Mutating a minibinder against AcpY

The target was AcpY from Yersinia enterocolitica: MKPENSQECWLKSELTQIRAYAGATQHWDMQSRLIVDLHLDSLEMLELVSSVEKHTEQPLQDEIWMKWYRVQDVLDYLEEITH

The starting design was a 72-residue minibinder: SEMRAVIAFLRRILIEFARENRGGNLTVESLRDFFNEMVKDVSDDELVARAQEIIDEYPDKVLSIAEKMLNQ

Here is the predicted structure of the unmutated complex.
């Protein structure tokens, strides 16, 4: 059984807020694909990338976020950088 | 993939915009002026046009994203 961690809670909240601005309310999970399933557009992806960088207080290199495909990829980054 | 290139391009410009305006008030007018200056030498006209479209359609949202960068 996986305990909920603070990075997962933050990411769920942030993605919910980003998607709510565009009126998106469909359910998703960590396996959802950022573009294909969540339908994030360019502005929403930019917002996510910028929010992650602000949250971690670490420079976020383009070659890292450009490979993000599923929500889980973002979580994996957050857990790696915040150890 | 081309979507991500546009995002990366615009993001780098916004990072520099925030850094050049540290301690000041960011405005849509200053954002447009800064963008136009930064892209003068960029030969990829499609990349510039796509980034410009994002600014034109959602200028206040783009500005709010740049405001997050002020303390980066």
């Amino acid at each position: 059984m996986k305990p909920e961690n603070s990075q997962e809670c933050w990411l769920k909240s942030e993605l919910t807020q980003i998607r709510a601005y565009a009126g998106a309310t469909q359910h998703w999970d960590m396996q959802s694909r950022l573009i294909v399933d969540l339908h994030l557009d360019s502005l929403e992806m930019l917002e996510l990338v910028s929010s992650v960088e602000k949250h971690t207080e670490q420079p976020l290199q383009d070659e890292i976020w450009m490979k993000w495909y599923r929500v889980q990829d973002v979580l994996d980054y957050l857990e790696e950088i915040t150890h | 993939s081309e979507m991500r290139a546009v995002i990366a391009f615009l993001r780098r410009i916004l990072i520099e915009f925030a850094r050049e305006n540290r301690g000041g008030n960011l405005t849509v007018e200053s954002l447009r002026d800064f963008f136009n200056e930064m892209v003068k030498d960029v030969s990829d006209d499609e990349l510039v046009a796509r980034a410009q479209e994002i600014i034109d359609e959602y200028p206040d949202k783009v500005l709010s994203i740049a405001e997050k960068m002020l303390n980066q």

Every structure and binding outcome here came from computational prediction, and none was measured.

1. With I7->E and I65->V, the binder's engagement with the target was predicted to be severely impaired. Binder I7, in helix 1, had nestled among target S42, M45, L46 and W65, while binder I65, in helix 4, had rested against target L46 and E47. The mutant could not be placed reliably on AcpY. Burying a charged glutamate in such greasy surroundings was probably costly, although the shorter valine may have contributed. The starting design remained the incumbent.

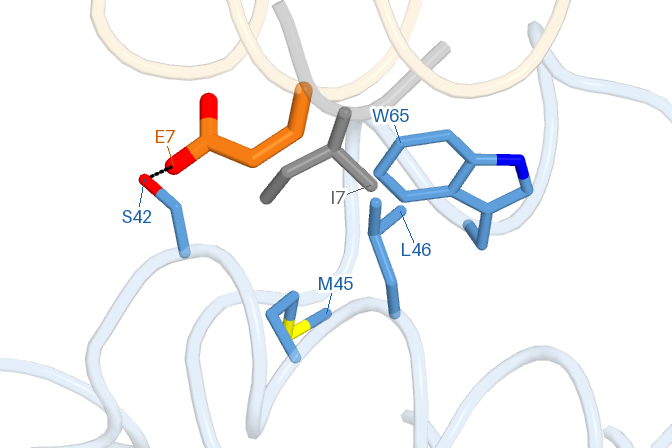
Binder I7->E beside target S42, M45, L46 and W65, with the old side chain gray, the new one orange and target residues blue. Only one of the repeated predictions is pictured each time, with dashes for its possible hydrogen bonds; the text follows the consensus of the predictions, so the two can differ.

2. The computed outcome of I7->M, A8->Q and I65->V was a large loss of binding. Binder I7 and A8 had both leaned on target W65, and no convincing complex emerged for the mutant. Methionine kept position 7 nonpolar, so its longer, more flexible shape might have fitted poorly, but the glutamine or valine could equally have been responsible.

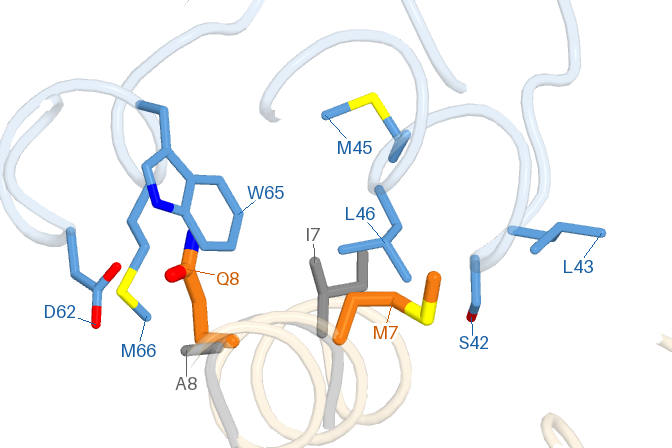
Binder I7->M and A8->Q, overlaid on the earlier pose, near target M45, L46, D62 and W65.

3. The I7->V, K68->M and Q72->D mutant was predicted to leave the binder far less able to bind. It adopted a different pose, in which V7 met target L43 instead of the patch around target W65. In helix 4, binder K68 had formed a salt bridge with target E47 and a hydrogen bond with target S51, and the binder's terminal Q72 had touched target K54. Neither replacement held a lasting contact. No single mutation could be blamed for the shift.

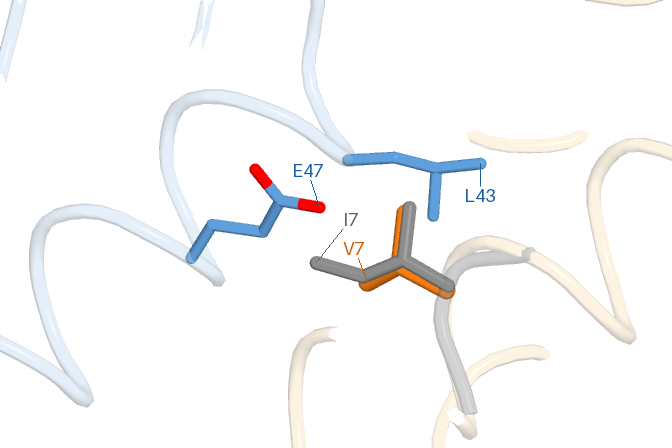
Binder I7->V near target L43 and E47, with the old binder overlaid on the mutant's pose.

4. The R11->Q, K68->R and M69->I mutant's modelled binding fell far short of the incumbent's. Binder R11, in helix 1, had lain along target L46 and V49, formed salt bridges with target E53 and D62, and hydrogen-bonded to the backbone of target L60. Binder M69 had only grazed target S50. The mutant had no dependable pose. Since position 68 stayed positive, the shorter, neutral glutamine seemed the likeliest cause, though it was not tested alone.

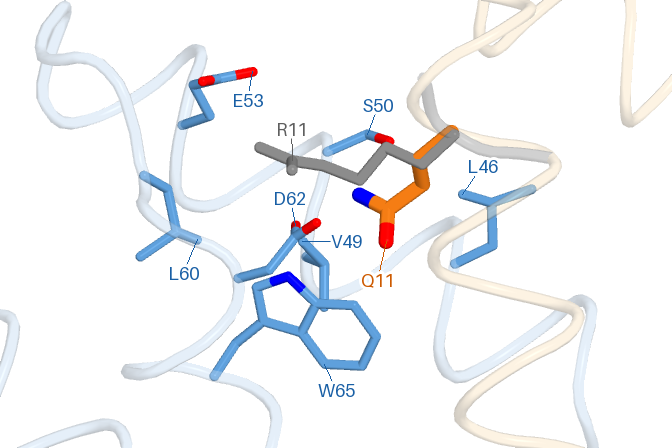
Binder R11->Q, overlaid on the earlier pose, among target L46, V49, E53, L60 and D62.

5. Within the binder, A18->V, V62->A and K68->L increased predicted affinity for the target. Position 68 gave up its salt bridge and hydrogen bond, and the leucine settled against target S50 and S51. Position 18, in helix 1, had no stable target contact before or after, and position 62, in helix 4, still only brushed target L43. Elsewhere, binder I54 and I65 gained contact with target L43, while binder L10 eased away from target L46. Better packing along helix 4 may have outweighed the lost polar bonds. All three mutations passed into the new incumbent.

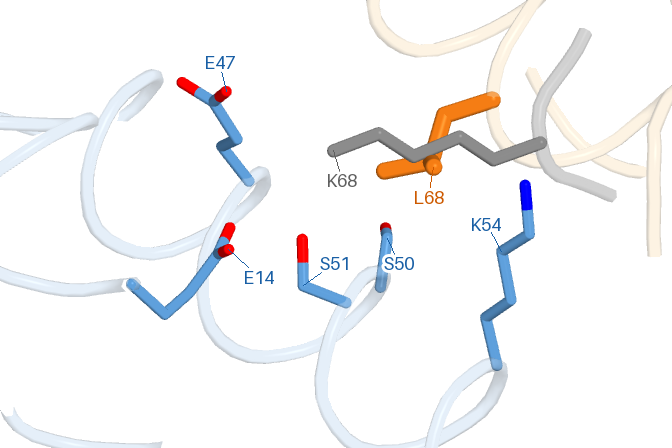
Binder K68->L beside target E47, S50, S51 and K54.

6. When the binder took on N25->E, I54->T and L68->K, its predicted engagement was impaired. The restored lysine formed salt bridges with target E14 and E47 and a hydrogen bond with target S51, and binder N71 gained a backbone hydrogen bond to target K54. Binder T54, in helix 3, still touched target L43, while loop position 25 stayed out of the interface. The added polar bonds thus brought no net benefit, perhaps because exposed charges must shed water to pair. The incumbent kept its leucine.

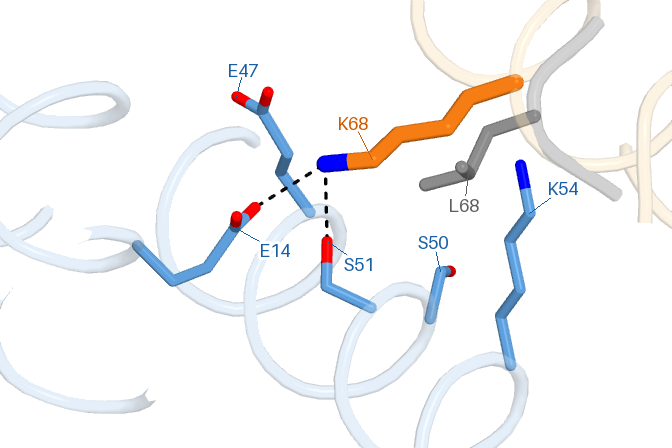
Binder L68->K beside target E14, E47, S50 and S51.

7. The outcome of I7->Y, I54->V and I65->L was a steep loss of predicted binding. Binder I7 had occupied the patch at target M45, L46 and W65, and the other two isoleucines had shared target L43. No reliable arrangement was found for the mutant. Tyrosine may have been too bulky for that patch, and reshaping both partners of target L43 could have added to the damage.

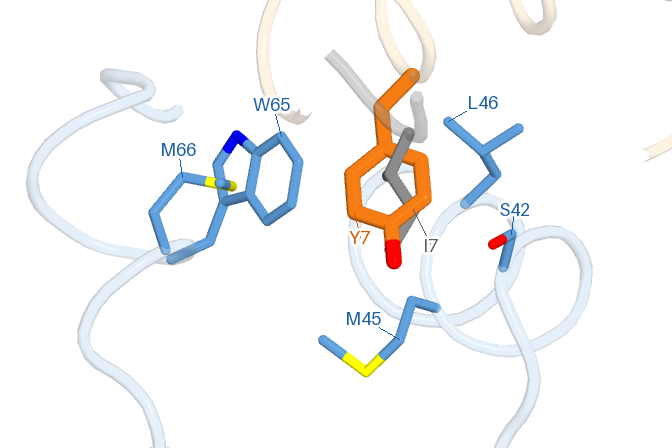
Binder I7->Y among target S42, M45, L46, W65 and M66.

8. The M3->V, I54->T and I65->T mutant was expected to be much less able to bind. Binder M3, early in helix 1, had reached target I35, D41 and S42, and binder I65 had covered target L43, L46 and E47. With no trustworthy pose, the new contacts were unknown. All three side chains became smaller and two became polar, so a combined loss of hydrophobic packing was a reasonable guess.

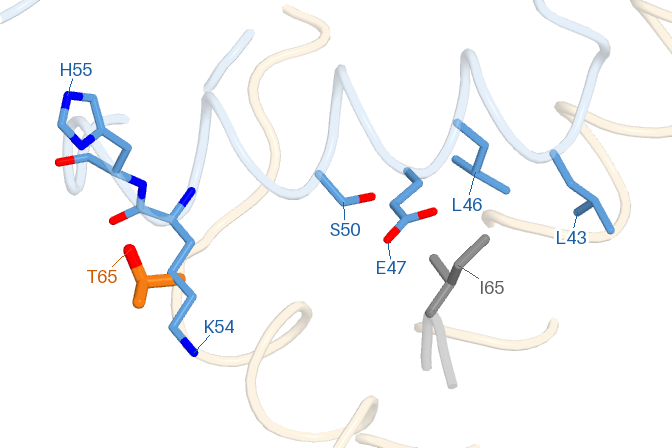
Binder I65->T, overlaid on the earlier pose, near target L43, L46, E47 and S50.

9. In predicted binding, the R11->E and K61->E mutant greatly underperformed the incumbent. Binder K61, in helix 4, had stretched across target Y21 and L43 and paired with target E47, much as binder R11 had paired with target E53 and D62. Both mutations reversed a charge that faced acidic residues. Repulsion was a natural explanation, although the mutant gave no settled complex in which to see it.

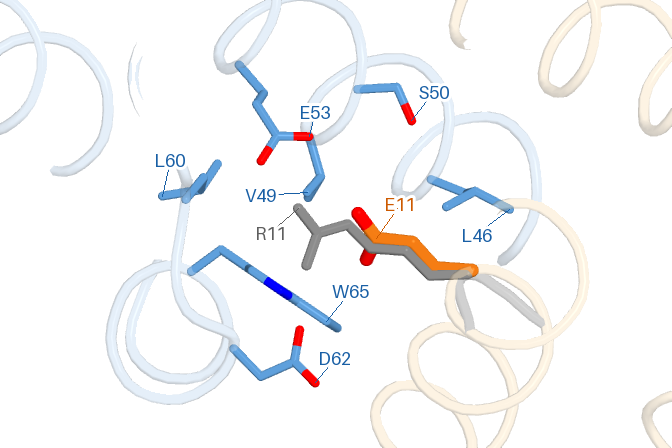
Binder R11->E, overlaid on the earlier pose, near target V49, E53, L60 and D62.

10. Within the binder, L10->M, R11->L and I65->V sharply decreased computed affinity. Binder L10 had only skimmed target L46, so it had little direct contact to lose. Leucine at position 11 could offer nonpolar surface but none of arginine's salt bridges or side-chain hydrogen bonds. The mutant's placement was uncertain, and because I65->V had also appeared in two earlier losses, the valine remained a suspect too.

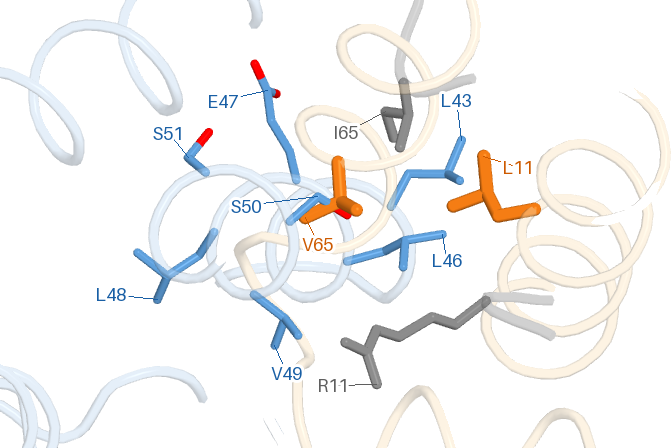
Binder R11->L and I65->V, overlaid on the earlier pose, near target L43, L46, E47 and V49.

11. Once the binder took on R4->M, I54->T and Y58->H, its modelled engagement was enhanced. In helix 1, binder R4 had lain against target W65 and M66 and hydrogen-bonded to the backbone of target M66 and W68. Methionine kept the packing without those bonds, and binder R11 gained contact with target W65. Binder T54 and the loop residue H58 both stayed against target L43. An uncharged side chain may have suited the tryptophan and methionine surface better, but the credit belonged to the set, which was carried forward as the incumbent. Evidently I54->T, present in two earlier losses, could be tolerated.

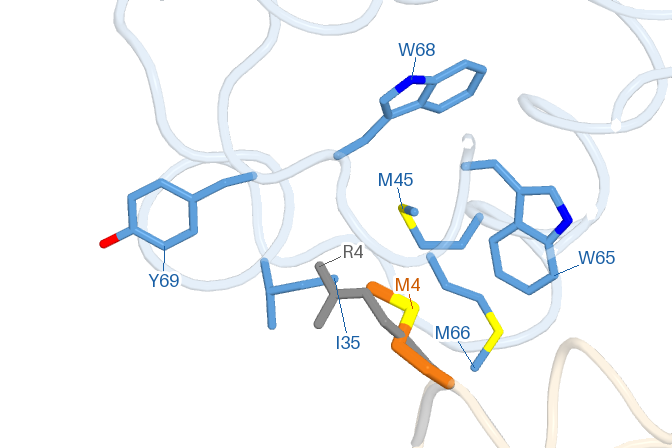
Binder R4->M beside target M45, W65, M66 and W68.

12. The predicted outcome of A8->L, R11->M and T54->S was a large loss of binding. Packing actually spread: binder L8 reached target D62 and M66 as well as W65, binder K61 met target E44, and binder A62 closed onto target L43, which binder S54 still touched. Binder M11 retained arginine's contacts with target L46, V49 and W65 but lost its bonds to target E53, D62 and L60. This suggested that extra packing could not replace arginine's charged tip, although the other mutations were not cleared.

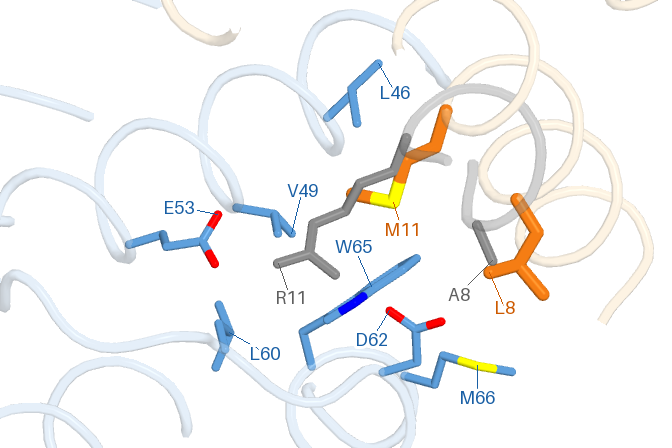
Binder R11->M and A8->L among target L46, V49, E53, D62, W65 and M66.

13. The A8->V, R11->L and H58->M mutant was predicted to leave the binder far less able to engage AcpY. Binder A8 had sat against target W65 and binder H58 against target L43, but their replacements could not be located with confidence. Removing the salt bridges of binder R11 again offered the simplest explanation, with crowding by the branched valine another possibility.

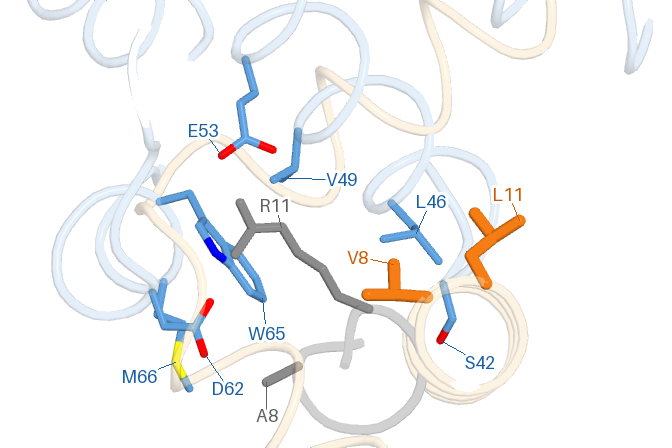
Binder R11->L and A8->V, overlaid on the earlier pose, near target L46, E53, D62 and W65.

14. The R11->Y and R12->K mutant's computed binding lagged far behind the incumbent's. These neighboring helix 1 arginines had both formed salt bridges with target D62, and the mutant yielded no credible pose. Lysine preserved the charge at position 12, so suspicion fell mainly on the tyrosine, whose neutral ring could pack and hydrogen-bond but could not balance the target's acidic groups.

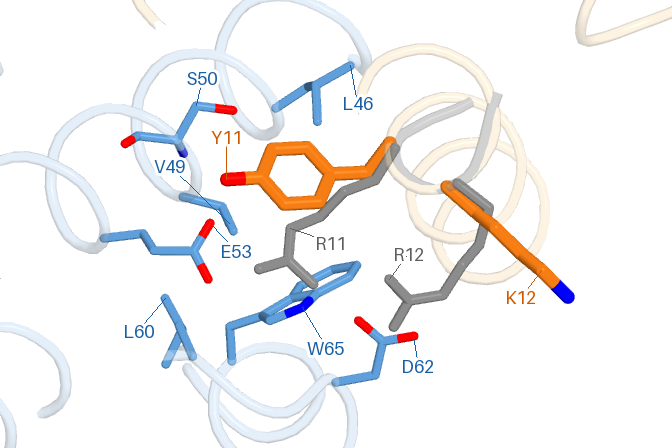
Binder R11->Y and R12->K, overlaid on the earlier pose, near target E53, L60, D62 and W65.

15. Within the binder, I7->V and I15->K increased predicted affinity. Valine kept isoleucine's contacts with target S42, M45, L46 and W65, so it had not been enough to displace this binder, despite the shift seen in mutant 3. Further along helix 1, position 15 had lacked a steady partner, and its lysine now formed a salt bridge with target E53. Binder M4 also gained contact with target M45. The new charge pair plausibly helped, though a closer fit around the smaller valine might have too. Both mutations entered the incumbent.

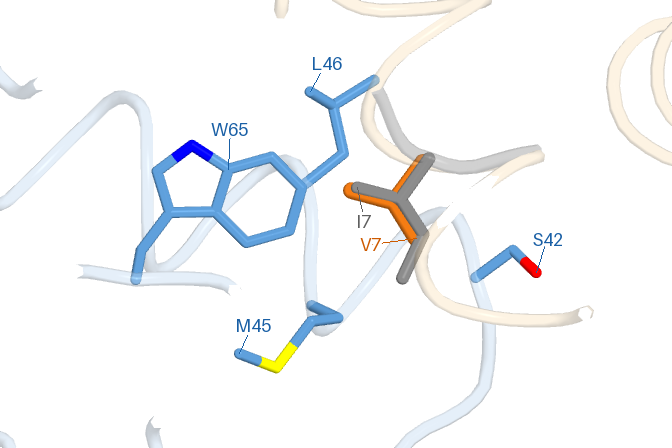
Binder I7->V among target S42, M45, L46 and W65.

16. With N25->P, M69->I and N71->S, the binder's engagement was predicted to be roughly preserved. Loop position 25 still had no regular target partner, and position 69 still only grazed target S50. Near the binder's end, S71 hydrogen-bonded to target K54, replacing the backbone hydrogen bond of N71. These peripheral positions seemed tolerant of the changes, and the incumbent stayed.

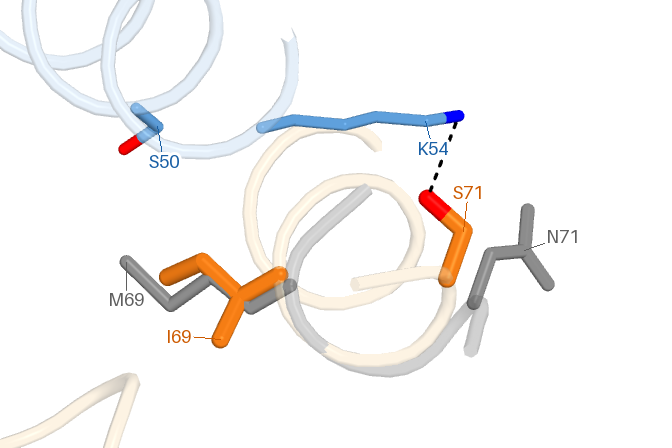
Binder N71->S and M69->I beside target S50 and K54.

The best design overall was mutant 15: SEMMAVVAFLRRILKEFVRENRGGNLTVESLRDFFNEMVKDVSDDELVARAQETIDEHPDKALSIAELMLNQ

It carried R4->M, I7->V, I15->K, A18->V, I54->T, Y58->H, V62->A and K68->L. Its modelled interface was well defined, and its predicted binding was far better than the starting design's.

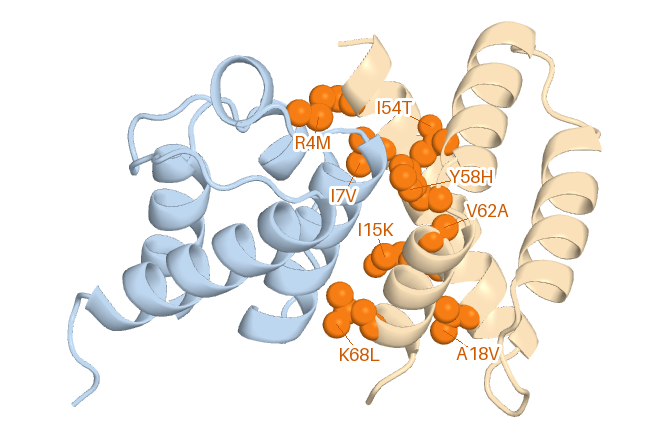
The whole final complex, with the target pale blue, the binder pale orange and side chains that differ from the start as orange spheres.

Against AcpY, the predictions favored a hydrophobic center bordered by positive charges. On binder helix 1, that meant methionines at 3 and 4, a compact valine or isoleucine at 7 and alanine at 8, together covering target I35, M45, L46, W65 and M66. They also favored arginine at 11, bridging target E53 and D62, and lysine at 15, joining it at target E53. Every mutant that replaced binder R11 fared far worse.

On binder helix 4, they favored lysine at 61 against target E47, isoleucine at 65 over target L43 and L46, and leucine at 68 against target S50, S51 and K54. Binder positions 54 and 58 accepted the more polar threonine and histidine while still touching target L43.

The predictions argued against acidic residues facing the target's acids, charged or bulkier side chains at binder position 7, larger ones at 8, and replacing binder R11 or I65. Because every mutant combined mutations, each of these preferences remained an inference.